Q: What is the target?

A: It is a bacterial phosphoribosyl-AMP cyclohydrolase, an enzyme of histidine biosynthesis.

Q: Here is its sequence: MNIDQLQFDGQGLICAVVVDDECGDVLMVAWMNRDTLTETLETGRMVYWSRSRQERWRKGDTSGDVQHVRSAALDCDGDALLFRVEQVGVACHTGERSCFHRPLAFEPVD

The starting binder is this antibody Fv: VH: EVQLVQSGAEVKKPGESLKISCKGSGYTFTRYSIGWVRQMPGKGLEWMGMIFLLLSLTYYSEKFKVQVTISADKSISTAYLQWSSLKASDTAMYYCARARIGDSFYFDYWGQGTLVTVSS VL: DIVMTQTPLSLSVTPGQPASISCRSSQSLDSSYPHSSLHWYLQKPGQSPQLLIYEISKRASGVPDRFSGSGSGTDFTLKISRVEAEDVGVYYCMQRIPSTVTFGQGTKVEIK

A model of the two together, with the target as the first chain:
């Protein structure tokens, strides 16, 4: 697939779902643009686009919590990416291993 | 040992299709990229495009993006360069090269080249 | 569009004498992100290109220390302190800016 065929949104961003390569836990969801995706592919380290700060950020540059890319996949529509990573340290700025550490209440329907 | 082995020389006529190959060995193929470089007779090196094997994402030089197709078959560690309709001006040597993953991008290993001759 | 301009395009050198090859980019490589850098390749007669210098000044494995690279911004130089017969070939600089790879035109080095 040509990179120009990926379904970037109206702000030039694509969703990235980031998964622990060993255990399968979802670590975080973030956004990338064309340049941060290209850098991720070239360097093997996850590089994101911060929507709130309007800037590139390479995971782990400040904290040391580096994410090493092990494998990746496109979703069926080409509008989201899945990355399997080796996570050094923790993924979440809250200090938790995963950003998905706050459960929502759920009551199953039979 | 890292090796890139390209398919053999080709003699073609204008209008014919062609697909040449570059097989990587001695490393984890899907963790790198493969670039294609053209060298016309007596001329310099021209980057045509590349494929990042992790997602099979292709990037093309603007000059070549409508002239060739870059693809790969990960199951046999092979990248391809393909023309749907060759022209005499496609006569050249074609190299594949592996790009190193790291803080900067450069080609560390090159294939032996595939000579493509297009003539009536 | 990045243009890489090499000078000279051809160089005839007496064995044992120094040689210097210039590569100038139309845009500064210092300001690019990810880290753009400048690399040098040698294509000996009848051979594939081979990596000579990477990241401006680092010699590839097996490259003799008579080869050195330097530079920054738009201006880069490859030097050969004492040219030997085995150094004959075409030298190319190469840069990468996001999504684009560009080679210089090449500098042919010959022995007088």
């Amino acid at each position: 697939m040509n990179i120009d065929q990926l379904q970037f949104d109206g702000q030039g961003l694509i969703c990235a779902v980031v998964v622990d390569d060993e255990c399968g836990d979802v670590l975080m969801v973030a956004w990338m643009n064309r340049d941060t995706l290209t850098e991720t592919l070239e360097t093997g380290r996850m590089v994101y686009w911060s929507r709130s700060r309007q800037e590139r950020w390479r995971k782990g540059d400040t904290s040391g919590d580096v994410q090493h890319v092990r494998s990746a996949a496109l979703d069926c529509d080409g509008d989201a990416l899945l990355f399997r990573v080796e996570q050094v340290g923790v993924a979440c700025h809250t200090g938790e291993r995963s950003c998905f550490h706050r459960p929502l209440a759920f009551e199953p329907v039979d | 040992e890292v090796q890139l082995v390209q398919s053999g020389a080709e003699v073609k006529k204008p209008g014919e299709s062609l697909k040449i190959s570059c097989k990587g060995s001695g490393y984890t193929f899907t963790r790198y990229s493969i670039g294609w470089v053209r060298q016309m007779p007596g001329k310099g090196l021209e980057w045509m495009g590349m494929i990042f094997l992790l997602l099979s994402l292709t990037y093309y030089s603007e000059k070549f993006k409508v002239q060739v197709t870059i693809s790969a078959d990960k199951s046999i560690s092979t990248a391809y360069l393909q023309w749907s309709s060759l022209k005499a001006s496609d006569t050249a040597m074609y190299y594949c090269a592996r790009a190193r993953i790291g803080d900067s991008f450069y080609f560390d290993y090159w294939g032996q080249g595939t000579l493509v001759t297009v003539s009536s | 569009d990045i243009v890489m301009t090499q000078t000279p395009l051809s160089l005839s050198v007496t064995p044992g004498q120094p040689a210097s090859i210039s590569c100038r980019s139309s845009q500064s490589l210092d300001s690019s992100y990810p880290h753009s850098s400048l690399h040098w390749y040698l294509q000996k007669p009848g051979q594939s290109p081979q990596l000579l210098i990477y990241e401006i000044s680092k010699r590839a494995s097996g490259v003799p220390d008579r080869f050195s690279g330097s530079g920054s911004g738009t201006d880069f130089t490859l030097k050969i302190s004492r040219v030997e017969a085995e150094d004959v070939g075409v030298y190319y600089c190469m840069q990468r800016i996001p999504s684009t790879v560009t080679f210089g035109q090449g500098t042919k080095v010959e022995i007088k």

Where do they meet?

A: Heavy CDR-H2 lies along the target's N-terminus and covers a hydrophobic patch around target Leu41 and Ala72, while both CDR3 loops approach target Glu42. All structures and outcomes here are model predictions, untested by experiment. Numbering is sequential along each chain. Binder residues are marked heavy or light, and the rest are the target's. The template is the best design so far.

Q: How does a mutant with heavy Phe52Tyr, Leu54Phe and Leu55Val plus light Pro34Tyr fare?

A: The three original heavy residues surround Leu41, while light Pro34 grazes Glu39. The predicted effect is strongly negative. No reliable pose emerges; reshaping so much of one hydrophobic cluster may spoil its fit.

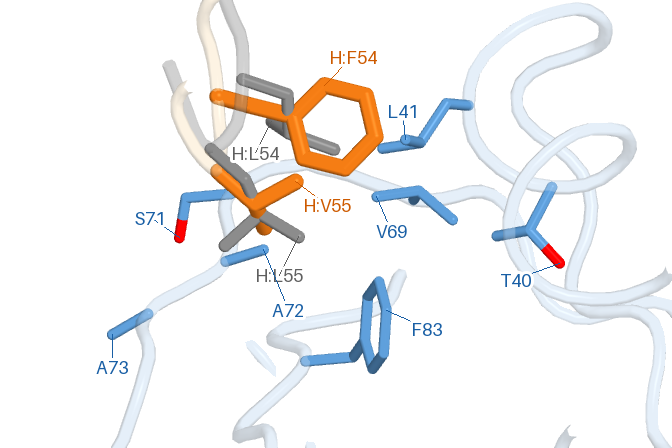
Heavy Leu54Phe and Leu55Val are overlaid on the template's pose near Leu41, Val69 and Ala72, with old side chains gray, new ones orange and target residues blue. Throughout, dashed lines are the polar contacts of just the one model drawn; only those that persist from model to model count as bonds in the text.

Q: What about heavy Ser56Asp, Ser104Asp and Phe105Tyr?

A: Heavy Ser56 shares a backbone hydrogen bond with Met1, heavy Ser104 has no stable contact, and heavy Phe105 rests against Glu42. The calculation disfavors this mutant. Its placement is uncertain, so contacts cannot explain why.

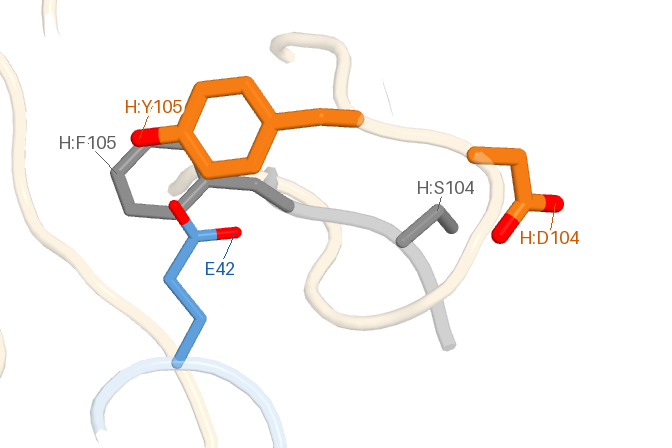
Heavy Phe105Tyr and Ser104Asp are shown with target Glu42.

Q: And heavy Ser56Ala and Phe105Thr with light Arg96Asn?

A: Heavy Ser56 bonds to Met1, while heavy Phe105 and light Arg96 flank Glu42, the arginine forming a salt bridge. The result is a predicted loss. Heavy Ala56 keeps the backbone bond and heavy Thr105 hydrogen-bonds to Glu42, but light Asn96 loses contact. A neutral hydrogen bond may not compensate for the missing charge pair.

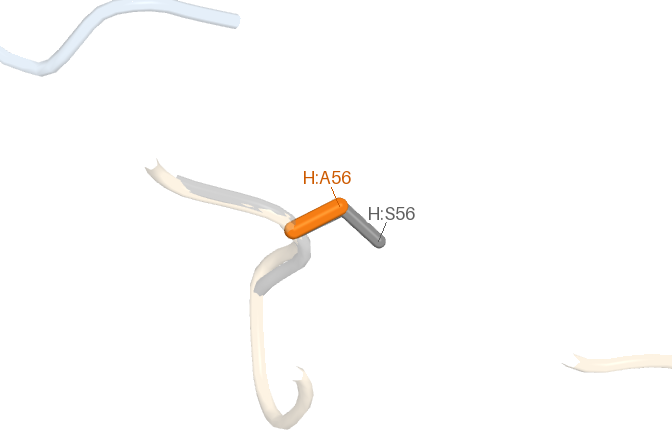
Heavy Ser56Ala is shown with no target residue close enough to draw.

Q: What of heavy Leu55Val and Gly102Leu with light Arg96His and Ser99Gln?

A: Heavy Leu55 covers Leu41, Ala72 and Ala73. The heavy Gly102 backbone and light Arg96 hold Glu42, and light Ser99 brushes Arg34 and Thr38. This mutant badly underperforms in silico and cannot be placed reliably. A shorter hydrophobic side chain and removal of the arginine are plausible causes.

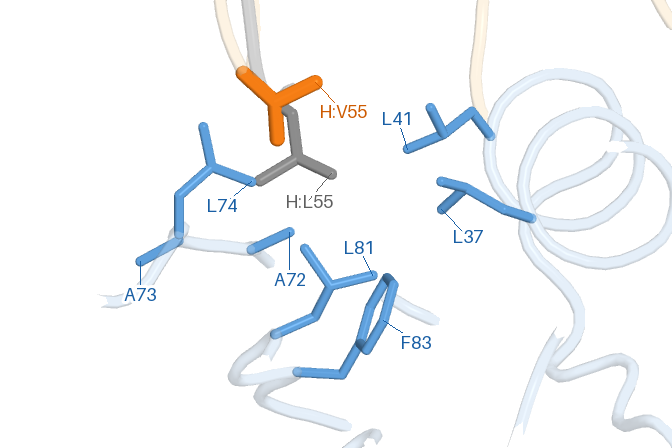
Heavy Leu55Val is shown near target Leu41, Ala72 and Ala73.

Q: How about heavy Phe107Arg with light Lys58Asn and Pro98Leu?

A: Only light Pro98 reaches the target, just grazing Asp35. The predicted effect is positive, and all three substitutions enter the template. Light Leu98 lies against Asp35, Thr38 and Glu39, while the other two still lack stable contacts. Leucine's longer reach across the helix probably helps, though no mutant isolates it.

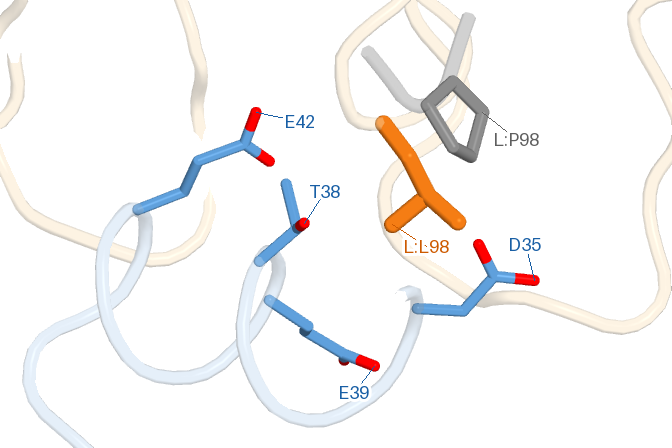
Light Pro98Leu is shown with target Asp35, Thr38, Glu39 and Glu42.

Q: What happens with heavy Phe52Val, Ile101Val and Phe105Trp plus light Tyr33Lys?

A: The heavy residues together cover Leu41, Glu42 and Thr43; light Tyr33 hydrogen-bonds to Asp35 and leans on Arg56. A large predicted loss follows. There is no dependable pose, but the smaller valines may leave gaps, and lysine could repel Arg56.

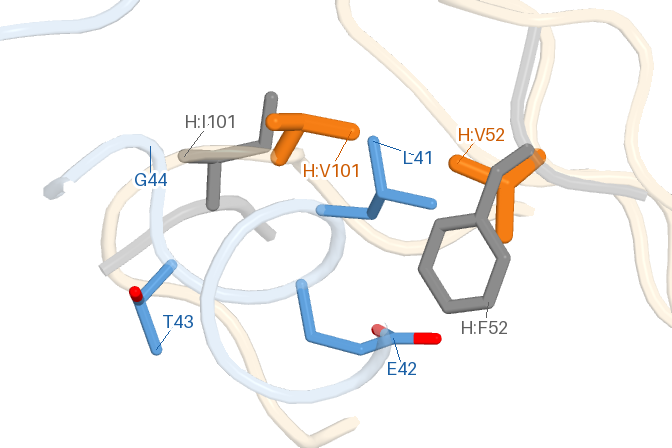
Heavy Ile101Val and Phe52Val are shown near target Leu41, Glu42 and Thr43.

Q: And heavy Ser56Arg, Tyr59Phe and Phe105Leu?

A: Heavy Ser56 meets Met1, heavy Phe105 meets Glu42, and heavy Tyr59 touches Ile3 and hydrogen-bonds to Thr38. The calculation strongly disfavors the combination and leaves its pose unresolved. Removing the tyrosine hydroxyl may contribute.

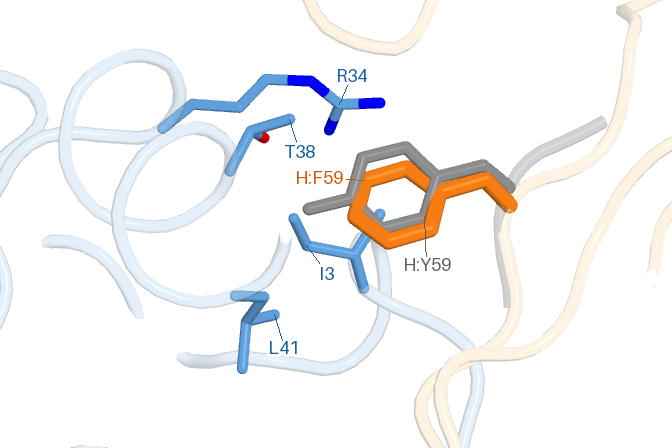
Heavy Tyr59Phe is shown with target Ile3, Arg34, Thr38 and Leu41.

Q: What about heavy Ser56Asp, Arg100Gln, Gly102Ser and Phe105Tyr?

A: Heavy Ser56 bonds to Met1, and the other three contact Glu42, heavy Arg100 only faintly. This mutant outperforms the template in silico and replaces it. Heavy Asp56 keeps the backbone bond, the other three lose steady contact, and heavy Ile101 leaves Thr43. However, heavy Asp103 gains a salt bridge to Arg45, and heavy Thr58 a backbone hydrogen bond to Asn2, so the benefit may come from loop rearrangement. Two of these substitutions were in an earlier, disfavored mutant, suggesting that context matters.

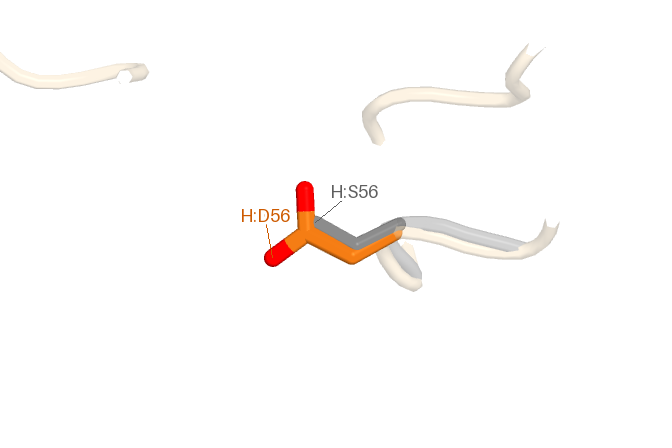
Heavy Ser56Asp is shown with no target residue within drawing range.

Q: How do heavy Arg31Thr, Phe52Asp and Leu54Tyr fare with light Tyr33Val?

A: Heavy Arg31 touches the like-charged Arg70, heavy Phe52 and Leu54 cover Leu41, and light Tyr33 spans Asp35 and Arg56. The predicted effect is sharply negative, without a trustworthy pose. Added charge and bulk may suit the hydrophobic patch poorly.

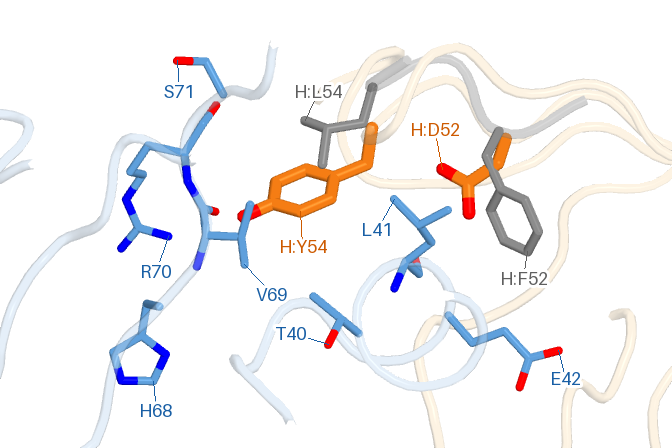
Heavy Leu54Tyr and Phe52Asp are overlaid on the template's pose near target Leu41, Glu42 and Val69.

Q: And heavy Arg31Tyr, Phe52Leu and Tyr59Leu with light Arg96Tyr?

A: In that order, the originals contact Arg70, Leu41 and Glu42, Ile3 and Thr38, and Glu42. The predicted loss is large. Heavy Leu52 still covers its patch, but both new tyrosines make only glancing contact and heavy Leu59 retains just Ile3. Several other light-chain contacts vanish. Losing the Thr38 hydrogen bond and Glu42 salt bridge probably matters.

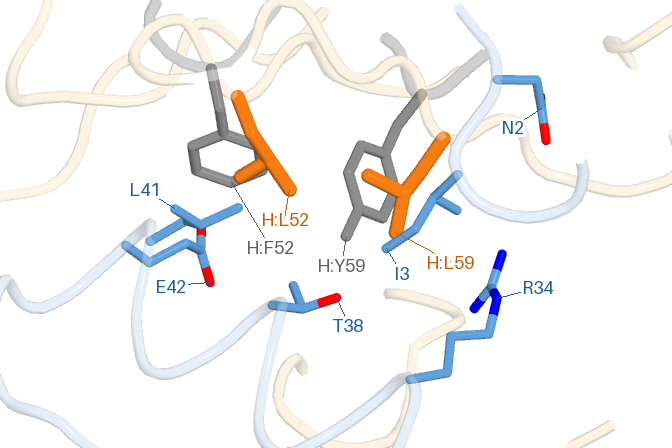
Heavy Tyr59Leu and Phe52Leu are shown with target Ile3, Thr38, Leu41 and Glu42.

Q: What of heavy Leu55Tyr, Leu57Lys and Ile101Phe?

A: Heavy Leu55 sits on the Leu41 patch, heavy Leu57 against Met1, Ile3 and Leu6, and heavy Ile101 on Glu42. This mutant is strongly disfavored by the calculation. No pose is convincing, perhaps because the rings crowd the interface and lysine puts a charge among nonpolar groups.

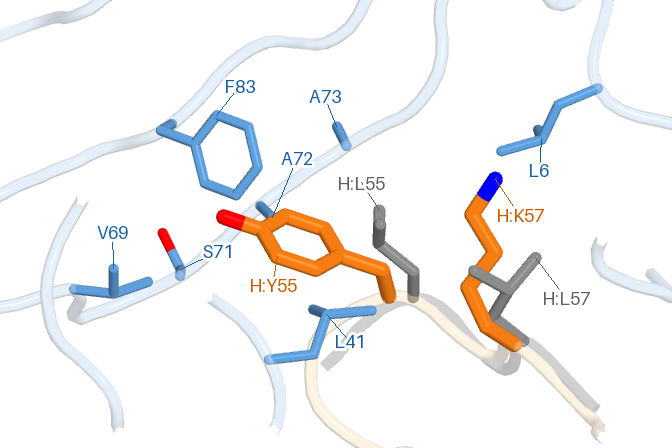
Heavy Leu57Lys and Leu55Tyr are overlaid on the template's pose near target Leu6, Leu41 and Ala72.

Q: How about heavy Leu57Tyr, Tyr59Trp and Asp103Trp with light Pro34Lys?

A: Heavy Leu57 and Tyr59 share Ile3, heavy Asp103 pairs with Arg45 and Arg58, and light Pro34 rests on Arg56. The mutant underperforms severely in silico. Its geometry is uncertain, but oversized rings and forfeited salt bridges could both hurt.

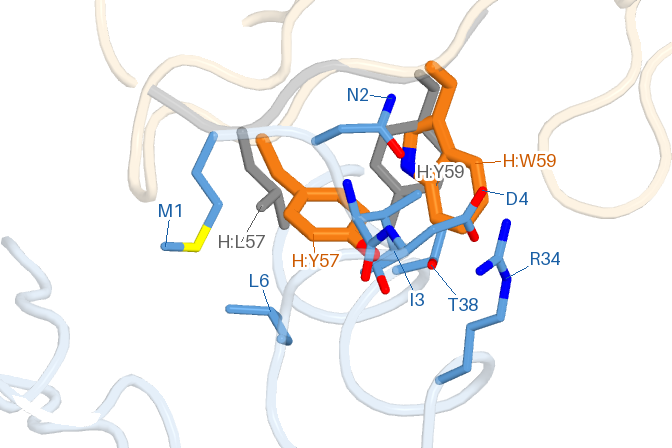
Heavy Leu57Tyr and Tyr59Trp are overlaid on the template's pose near target Met1, Ile3, Leu6 and Thr38.

Q: And heavy Ile101Tyr with light Pro34Arg, Leu98His and Ser99Asn?

A: Heavy Ile101 and light Ser99 contact Glu42, light Pro34 touches Arg56, and light Leu98 spans Asp35, Thr38 and Glu39. These substitutions bring a large predicted loss. Heavy Tyr101 covers Glu42 and Thr43, and light Asn99 meets Thr38. Light Arg34 disengages, light His98 keeps only Asp35, and light Tyr33 loses its hydrogen bond. A poorer light-chain fit seems responsible.

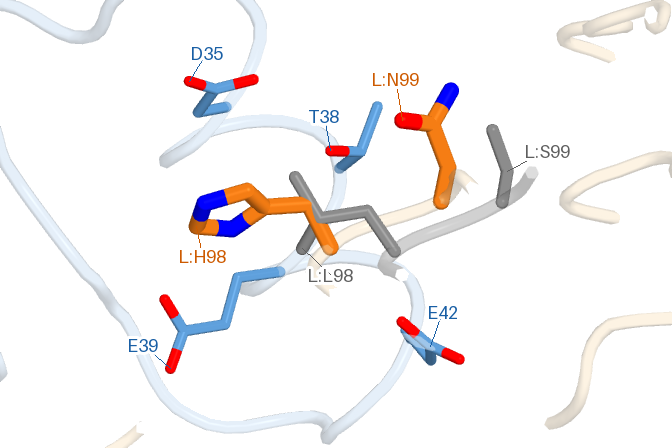
Light Leu98His and Ser99Asn are shown with target Asp35, Thr38, Glu39 and Glu42.

Q: What about heavy Phe52Asn and Asp56Gly with light Pro34Asn and Ser99Asp?

A: Heavy Phe52 covers Leu41 and Glu42, heavy Asp56 bonds to Met1, light Pro34 touches Arg56, and light Ser99 bonds to Glu42. The predicted effect is about neutral, so the template stays. Heavy Asn52 keeps Leu41, heavy Gly56 and light Asn34 only skim the target, and light Tyr33 trades its Asp35 bond for contact with Glu39. Light Asp99 forms a salt bridge with Arg34, and heavy Ser33 and Met50 reach Glu42, possibly offsetting the losses.

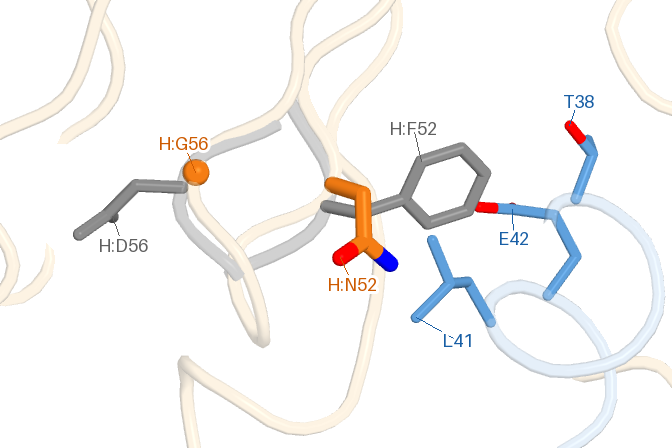
Heavy Phe52Asn and Asp56Gly are shown with target Thr38, Leu41 and Glu42.

Q: How do heavy Tyr59Phe and Asp103Asn fare with light Tyr33Phe and Ser99Lys?

A: The tyrosines hydrogen-bond to Thr38 and Asp35, heavy Asp103 pairs with Arg45 and Arg58, and light Ser99 bonds to Glu42. The calculation heavily disfavors this mutant and finds no reliable pose. Stripping two hydroxyls and a negative charge may be costly even where shape hardly changes.

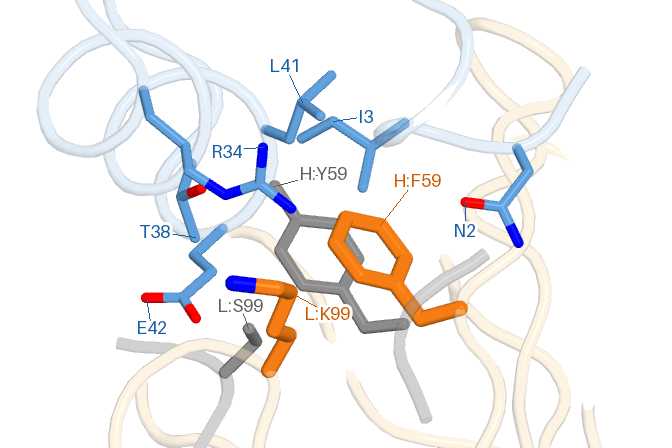
Heavy Tyr59Phe and light Ser99Lys are shown near target Ile3, Arg34, Thr38 and Glu42.

Q: And heavy Arg31Ile with light Pro34Leu, Leu98Asp and Ser99Thr?

A: The originals contact Arg70, Arg56, the helix around Thr38, and Glu42, respectively. The predicted effect is strongly negative. Heavy Ile31 and light Leu34 make marginal contact, light Thr99 meets Thr38, and heavy Ile101 regains Thr43. Light Asp98 sits near Asp35, probably replacing useful packing with repulsion.

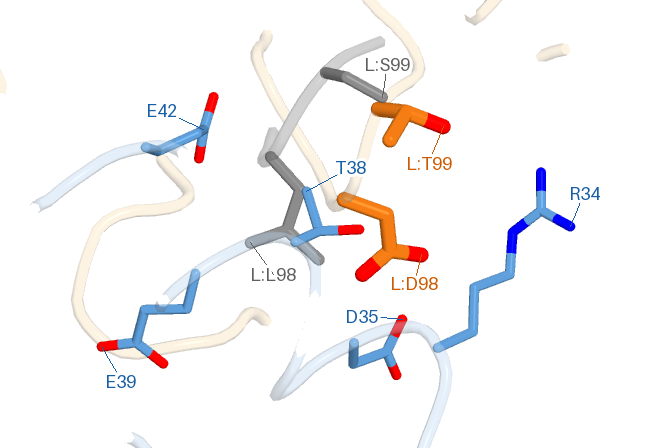
Light Leu98Asp and Ser99Thr are shown with target Asp35, Thr38 and Glu39.

Q: Which design comes out best?

A: The one carrying heavy Ser56Asp, Arg100Gln, Gly102Ser, Phe105Tyr and Phe107Arg with light Lys58Asn and Pro98Leu. It shows a large predicted gain over the start and has a confidently modelled interface.

Its sequence is: VH: EVQLVQSGAEVKKPGESLKISCKGSGYTFTRYSIGWVRQMPGKGLEWMGMIFLLLDLTYYSEKFKVQVTISADKSISTAYLQWSSLKASDTAMYYCARAQISDSYYRDYWGQGTLVTVSS VL: DIVMTQTPLSLSVTPGQPASISCRSSQSLDSSYPHSSLHWYLQKPGQSPQLLIYEISNRASGVPDRFSGSGSGTDFTLKISRVEAEDVGVYYCMQRILSTVTFGQGTKVEIK

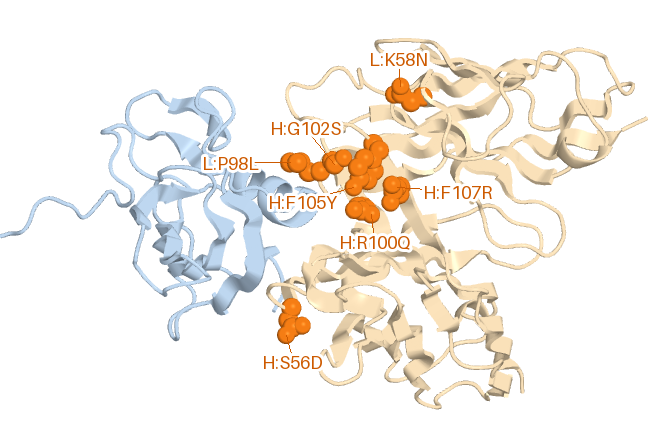
The final complex shows the target in pale blue, the binder in pale orange and the changed side chains as orange spheres.

Q: What does this target want from a binder?

A: The predictions favor leucine-sized hydrophobic side chains at heavy 54, 55 and 57, covering the Leu41 patch and N-terminus, and at light 98 against the helix. They favor tyrosines at heavy 59 and light 33 for Thr38 and Asp35, arginine at light 96 for Glu42, and aspartate at heavy 103 for Arg45 and Arg58. Heavy 56 and 58 supply backbone pairing with the N-terminus. Phenylalanine suits heavy 52, though asparagine is tolerated in one combination.

Because substitutions come in groups, these preferences are inferences. The predictions argue against bulkier rings or charges replacing the heavy-chain leucines, an acid facing Asp35, and removal of those tyrosine hydroxyls or salt bridges.